Nanobody mutants against an MftR C-terminal domain

The target is an MftR C-terminal domain-containing protein from Micrococcales.

Target sequence: MGSPVPQEVSDELKRVVERWQQLPLDHALSRMPLAREVVQALADRVSGSRGRSHTEVPDLGPAVVMDQLTVMVHDVFVTEPDADPTDVVTALSGIRKGL

Starting nanobody, numbered sequentially along the chain: QVQLQESGGGLVQAGGSLRLSCAASGRGFGVYVMGWYRQAPGKEREFVATILLFGSTQYADSVKGRFTISRDNAKNTVYLQMNSLKPEDTAVYYCAAFDGRALLDGNFLLVEPDYWGQGTQVTVSS

Modelled complex:
Amino acid sequence: MGSPVPQEVSDELKRVVERWQQLPLDHALSRMPLAREVVQALADRVSGSRGRSHTEVPDLGPAVVMDQLTVMVHDVFVTEPDADPTDVVTALSGIRKGL
Amino acid sequence: QVQLQESGGGLVQAGGSLRLSCAASGRGFGVYVMGWYRQAPGKEREFVATILLFGSTQYADSVKGRFTISRDNAKNTVYLQMNSLKPEDTAVYYCAAFDGRALLDGNFLLVEPDYWGQGTQVTVSS
Repeated sequence: MGSPVPQEVSDELKRVVERWQQLPLDHALSRMPLAREVVQALADRVSGSRGRSHTEVPDLGPAVVMDQLTVMVHDVFVTEPDADPTDVVTALSGIRKGL
Repeated sequence: QVQLQESGGGLVQAGGSLRLSCAASGRGFGVYVMGWYRQAPGKEREFVATILLFGSTQYADSVKGRFTISRDNAKNTVYLQMNSLKPEDTAVYYCAAFDGRALLDGNFLLVEPDYWGQGTQVTVSS
């Protein structure tokens, strides 16, 4: 009865967060657009599945963006329990590779 | 839904230390912002500390430098290490949880916690 997040998504998310936390502040700031793009895409996906309009996720800085990402990954699989994990893994890998 | 249970309260002399624990059960601990609040007799419940999913913290001015909040996501547990305790720290201490979606609205400190523990008494004698 644990997390609704598939293991392969959870594993990749963990790798992203761990890599992010190792970044110097300047580097994290320069990569904020990359992280925020994925956070926003997941937020839009969840809103669309619930029939709601687009809402911009606020920029709360590099100390918070991984928290926002983790919440949004969780929400995708709460909202879409049968979603193919591959799309989300690919998006997360895209962040990790750009760090 | 998450359930919260505090432990570690007790009687301690001024200047002493105490460590509170809050065990969380239920779904989604890893996506909750966790916090500690306290309520002294005859007073309103007040904010003590919060900790985000990956360790960013905020503290009430009255406890900054003396109290440390931490979390262990593998154990679904949040802690409050209380050092240099004063008689005015005497209160019932409550563990609290906020749905992480509050972070999407930008100011979760203005949002009341979604879940509360039962409370644990801390008494600091002079």

Every structure and outcome here is computed, and none rests on a measurement.

Does L52I+L53R+R101T+L103V make the binder stick better to the target? No, predicted binding is far worse. In the starting design, CDR2 residues Leu52 and Leu53 lie against target Asp67, while in CDR3 Arg101 forms a salt bridge with target Asp75 and Leu103 makes a backbone hydrogen bond to target Gln68. The mutant cannot be placed reliably, and no single mutation can be blamed. The start remains the parent, the best design so far, from which the next mutant is made.

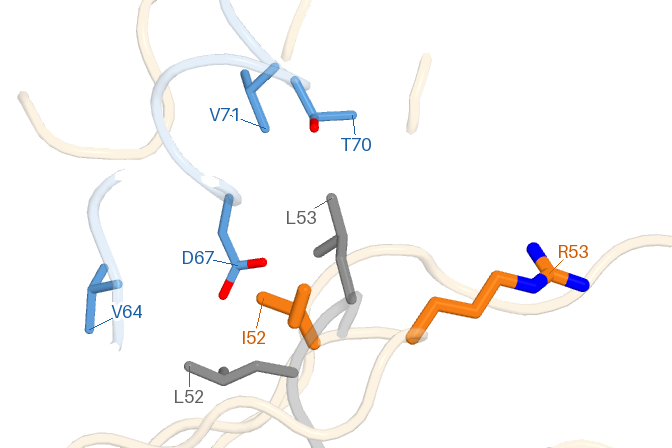
L53R and L52I near target Val64, Asp67, Thr70 and Val71, with old side chains gray, new ones orange and target residues blue. Each close-up shows one of several predicted models, with close polar atoms joined by dashes; the text counts only contacts that most of the models share.

Would the binder bind better or worse after L104F? Neither, it is predicted to be similar. Leu104 in CDR3 rests against target Val57, Gln68 and Met72. The larger phenylalanine also reaches target Val71, but binder Arg101 loses its packing against target Asp75, which may offset the gain. The parent is unchanged.

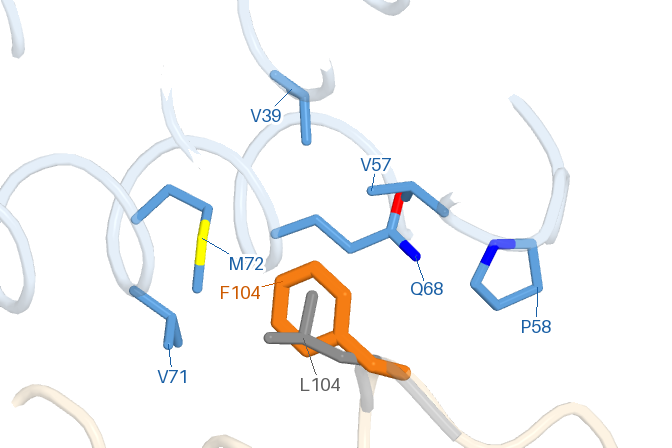
L104F among target Val57, Gln68, Val71 and Met72.

Assume L53I+G100Y+R101Y+D105L is introduced. Is binding predicted to drop? Yes, it is. The parent's Gly100 and Asp105 only graze the target, whereas its Leu53 meets target Asp67 and Thr70 and its Arg101 pairs with target Asp75. Tyrosine cannot supply that positive charge, but with no dependable model of the complex, the cause stays open. The mutant is dropped.

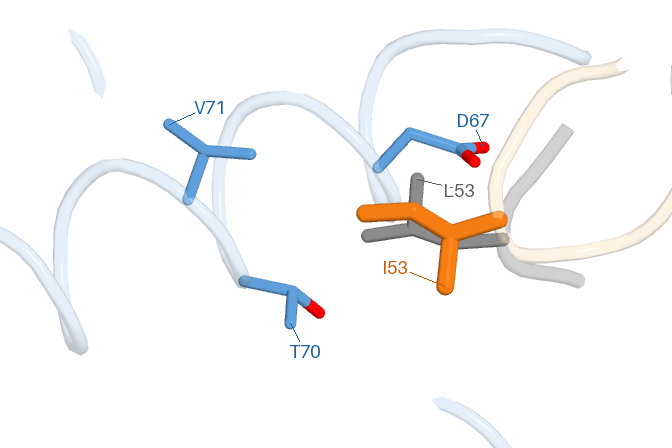
L53I beside target Asp67, Thr70 and Val71.

Does R27P+F54L compromise binding relative to the parent? No, it is a predicted improvement and becomes the new parent. In CDR2, Leu54 keeps phenylalanine's contacts with target Val17, Met66 and Asp67, gives up Thr70, and makes its backbone hydrogen bond to Asp67 in place of Gln21. Leucine seems sufficient for this largely nonpolar patch. In CDR1, Arg27 brushes the target's N-terminus, while Pro27 has no lasting contact. This mutant alone cannot divide the credit.

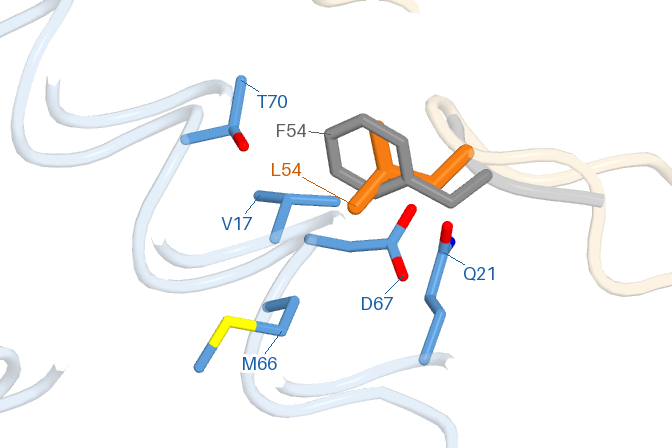
F54L with target Val17, Gln21, Met66, Asp67 and Thr70.

Does L53V help the binder hold the target? No, it makes predicted binding far worse, and Leu53 stays. Valine keeps the backbone hydrogen bond to target Asp67 and the contact with Thr70, but leans on Asp67 instead of Val71. Binder Leu52 also loses target Val64. The shorter, beta-branched side chain may change how the loop sits.

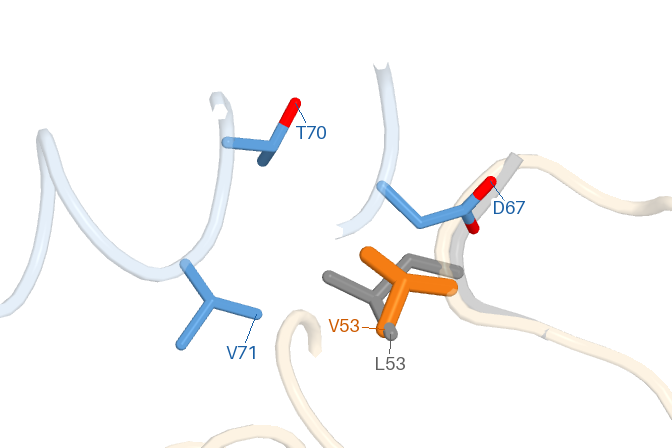
L53V next to target Asp67, Thr70 and Val71.

Would binding be better or worse after R101Y+D105M? Far worse, by prediction, so the parent stands. Binder Asp105 only skims target Pro58, while binder Arg101 supplies the salt bridge to target Asp75. Losing that charge pair is a plausible cause, although the mutations are not separated and the mutant's position on the target is uncertain.

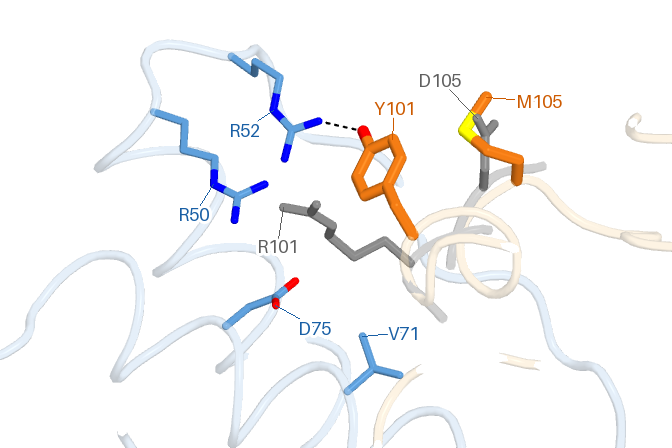
R101Y and D105M near target Arg50, Arg52, Val71 and Asp75.

Suppose V31L is introduced. Is binding predicted to fall? No, it is predicted to rise, and the mutation is carried forward. This CDR1 residue touches target His74 both before and after. The longer leucine may fit more snugly against the histidine ring, but no new partner accounts for the gain.

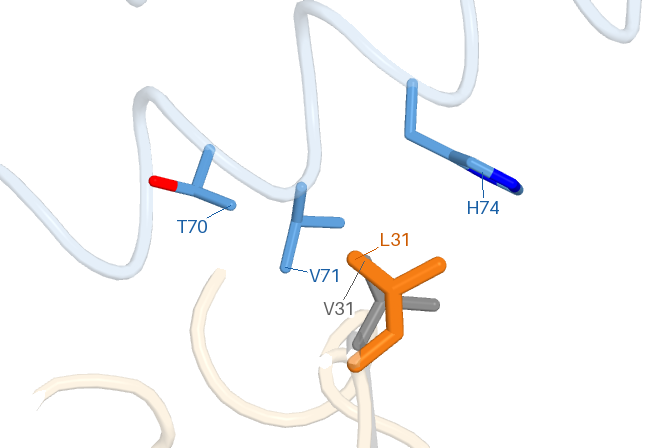
V31L beside target Thr70, Val71 and His74.

Does P27R compromise binding relative to the parent? Yes, predicted binding is worse, so Pro27 is kept. Neither residue holds a steady contact with the target, so contacts do not explain the result. Proline may help by restricting the shape of CDR1, and may have contributed to the earlier gain from R27P+F54L.

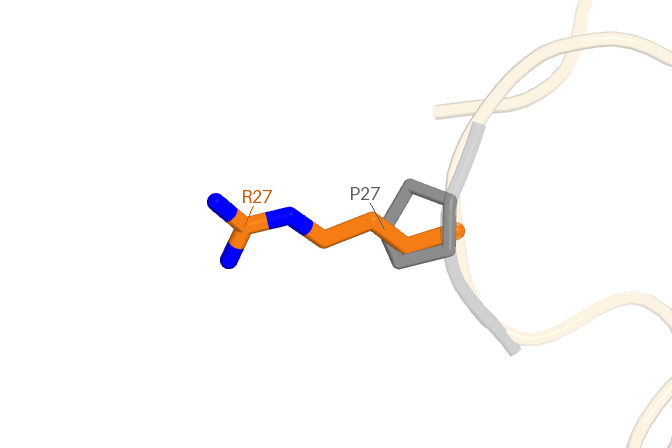
P27R, with no target residue close enough to draw.

Does P27R+Q58Y+L104F+G106P make the binder stick better? Yes, it improves predicted binding, and all four mutations pass into the parent. Binder Pro106 settles against target Pro58, which glycine only grazed, and binder Leu103 gains contact with target Asp67. The binder's Phe104 keeps leucine's partners, its Tyr58 brushes target Ala63 and Val64, and its Arg27 brushes target Met1. Since P27R alone is unfavorable and L104F was neutral in an earlier parent, Q58Y and G106P are plausible contributors, though neither is isolated.

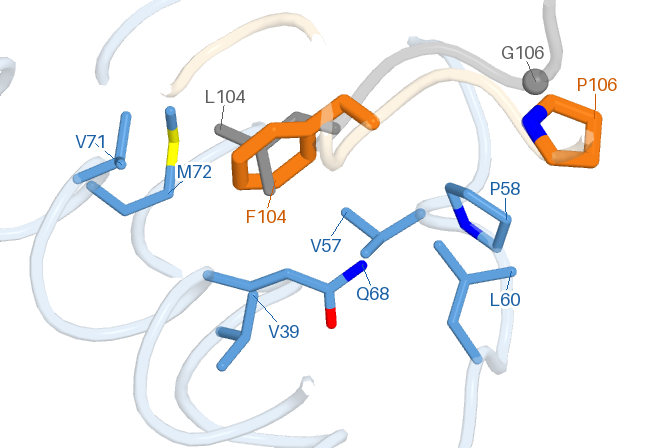
L104F and G106P with target Val57, Pro58, Gln68, Val71 and Met72.

Would the binder bind better or worse after G30E? Neither, it is expected to be similar. This CDR1 position makes no persistent target contact as glycine or glutamate, so the added charge apparently has little to act on. The parent keeps Gly30.

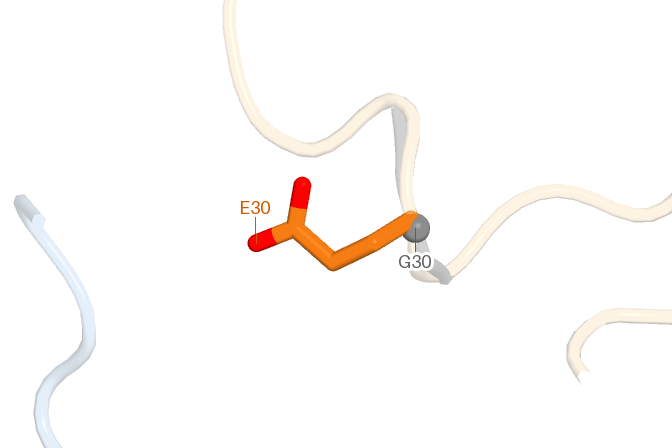
G30E, with no target residue within drawing range.

Assume L52H is introduced. Is binding predicted to drop? Yes, sharply, and the mutation is rejected. Binder Leu52 presses against target Asp67, whereas histidine only skims Asp67 and Val64. Binder Leu53 loses both its packing and its backbone hydrogen bond with target Asp67, and binder Phe108 loses target Leu60. A flat, polar ring here seems to unsettle other parts of the interface.

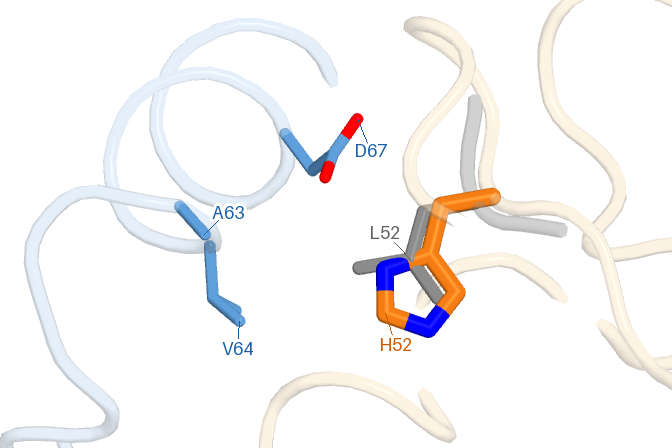
L52H near target Ala63, Val64 and Asp67.

Does L54V weaken binding relative to the parent? Yes, it is predicted to, so Leu54 stays. Valine retains target Val17 and Met66 and the backbone hydrogen bonds to Gln21 and Asp67, but no longer nestles against Asp67. Binder Pro106 also loses target Pro58. Valine is probably too short to cover the patch.

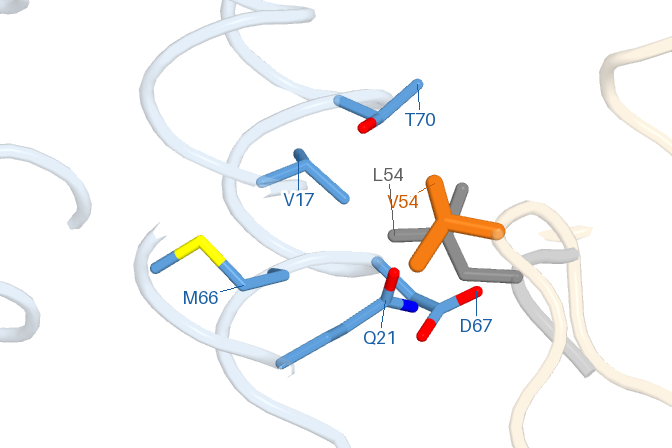
L54V with target Val17, Gln21, Met66 and Asp67.

Does R27T+L54D give the binder a better grip? No, predicted binding is far worse, and neither mutation is kept. The parent's Arg27 hardly reaches the target, but its Leu54 covers target Val17 and Met66 beside the acidic Asp67. Aspartate would bring a negative charge to nonpolar side chains and a like charge. That reason is an inference, as no reliable bound arrangement emerges.

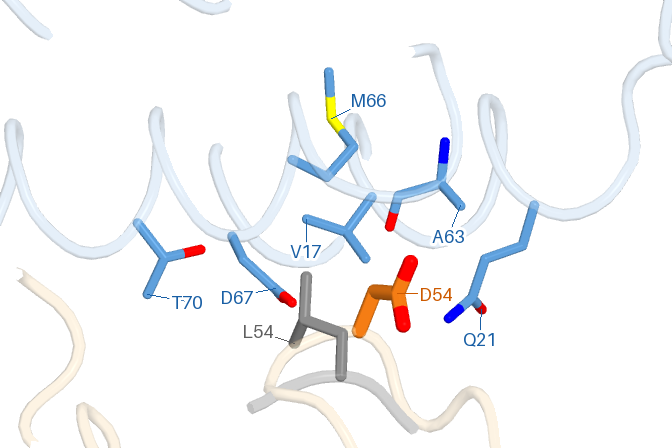
L54D among target Val17, Gln21, Met66 and Asp67.

Would binding be better or worse after F98L? Better, by prediction, and this mutant becomes the parent. Neither side chain at this CDR3 position has a stable target contact. Elsewhere, binder Phe104 gains target Val39, while binder Leu53 loses its packing against target Asp67. The benefit is presumably indirect, perhaps through a shift in CDR3.

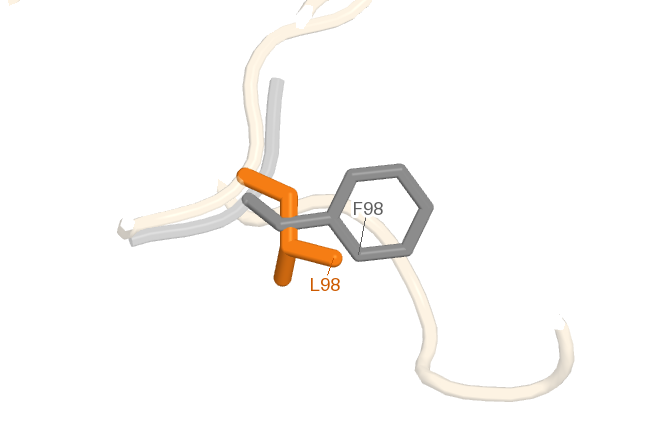
F98L, with no target residue near enough to show.

Suppose L52G is introduced. Is binding predicted to fall? Yes, by a large margin, so Leu52 is retained. Leucine lies across target Val64 and Asp67, while glycine, with no side chain, scarcely reaches Asp67. Binder Leu53 regains packing against target Asp67, but that apparently cannot make up for the lost bulk and a possibly looser loop.

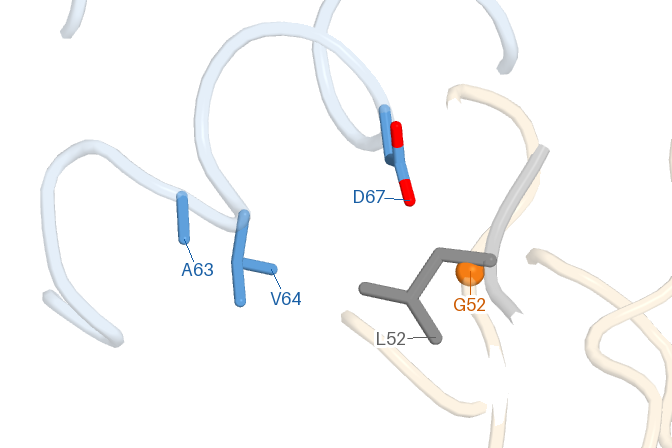
L52G beside target Ala63, Val64 and Asp67.

Does S56R+F104I compromise binding relative to the parent? Yes, predicted binding is far worse, and the parent stands. Ser56 in CDR2 hydrogen-bonds to the backbone of target Ala63, whereas arginine merely rests against that residue. Binder Ile104 lacks phenylalanine's reach to target Val39 and Val71. Other contacts go too, including the bond from binder Leu54 to target Gln21, although binder Arg101 gains some packing. Either mutation could be responsible.

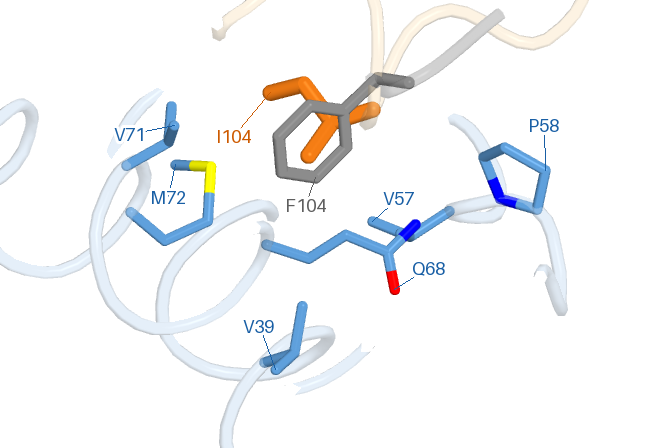
F104I among target Val39, Val57, Gln68, Val71 and Met72.

Does L31V+F104Y make the binder stick better? No, it makes predicted binding far worse and is discarded. Binder Val31 still touches target His74, but it undoes a favorable mutation. Binder Tyr104 hydrogen-bonds to target Asp75 and keeps Val71 and Met72 while losing Val39, Val57 and Gln68. Its hydroxyl may draw the ring out of a mostly nonpolar pocket, so both mutations could contribute.

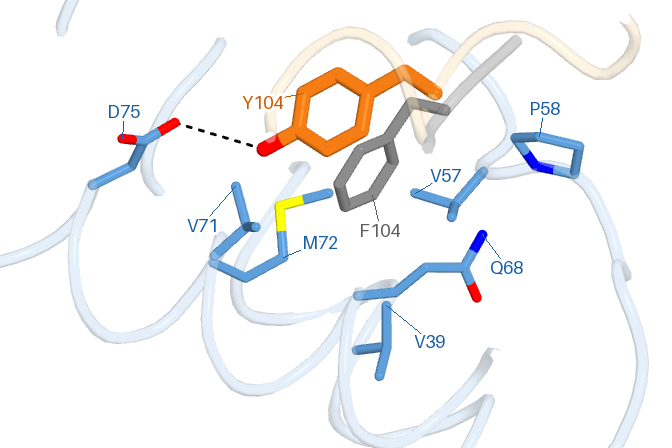
F104Y with target Val39, Val57, Gln68, Val71, Met72 and Asp75.

Would the binder bind better or worse after L53Y+F104I? Worse, according to the prediction, so neither is adopted. Binder Tyr53 keeps the backbone hydrogen bond to target Asp67 but loses Thr70, and binder Ile104 again misses target Val39 and Val71. Binder Pro106 also trades target Pro58 for Thr55. Both mutants containing F104I lose ground, which suggests an underfilled pocket without proving it.

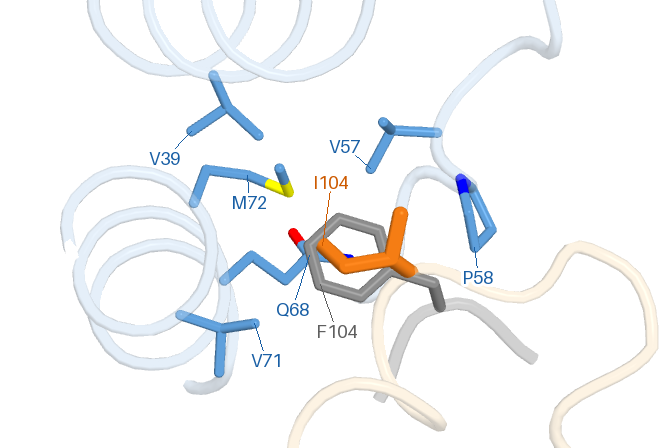
F104I near target Val39, Val57, Pro58, Val71 and Met72.

Assume R101K is introduced. Is binding predicted to drop? No, it is predicted to stay level, and the parent keeps Arg101. Lysine preserves the salt bridge to target Asp75 and, like arginine, sits near the positive target Arg50. Binder Phe104 loses target Val39 at no evident cost. Charge seems to matter more here than which residue carries it.

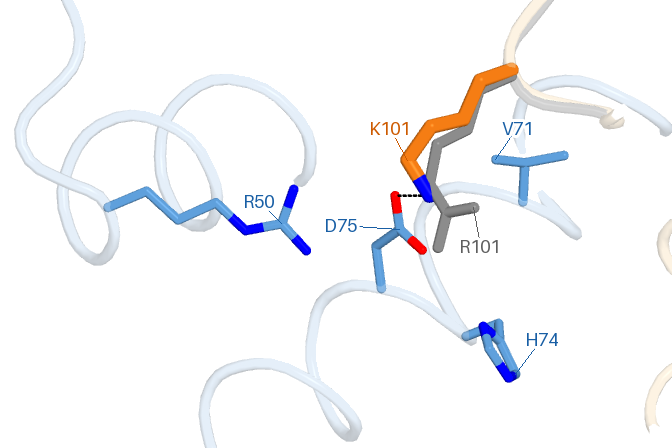
R101K beside target Arg50, Val71, His74 and Asp75.

The best design overall is the parent established by F98L, predicted to bind far better than the start. It carries V31L+F54L+Q58Y+F98L+L104F+G106P, with position 27 back at arginine.

Final sequence: QVQLQESGGGLVQAGGSLRLSCAASGRGFGLYVMGWYRQAPGKEREFVATILLLGSTYYADSVKGRFTISRDNAKNTVYLQMNSLKPEDTAVYYCAALDGRALFDPNFLLVEPDYWGQGTQVTVSS

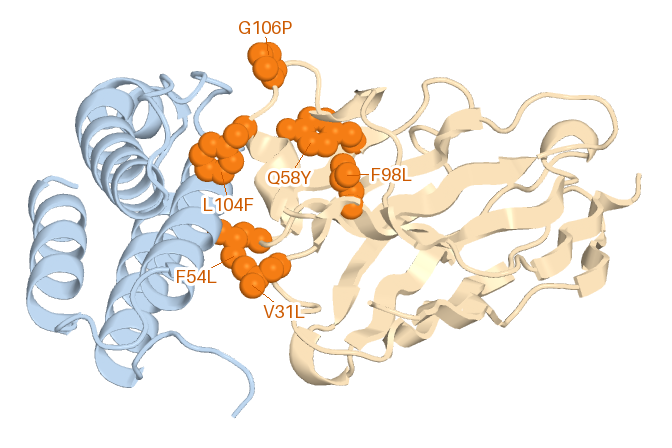
The whole final complex, with the target pale blue, the binder pale orange and side chains that differ from the start as orange spheres.

The predictions favor a binder that covers the target's helical surface with closely fitted nonpolar side chains. In CDR2, that means leucines at 52, 53 and 54 against target Val17, Val64, Met66, Asp67 and Thr70, with backbone hydrogen bonds to Asp67 and Gln21. Binder Ser56 adds a bond to the backbone of target Ala63. In CDR1, leucine at 31 is preferred to valine against target His74.

In CDR3, the predictions favor arginine or lysine at 101 opposite target Asp75, and phenylalanine at 104 among target Val57, Gln68, Val71 and Met72, though leucine does as well there in the starting design. The best design also keeps Leu103 bonded through its backbone to target Gln68, sets its Pro106 and Phe108 against target Pro58 and Leu60, and benefits from Leu98 away from the interface.

The predictions argue against glycine or histidine at binder position 52 and valine at 53 or 54. With less certainty, because these appear only in combinations, they also disfavor aspartate at 54, an uncharged residue at 101, and isoleucine or tyrosine at 104.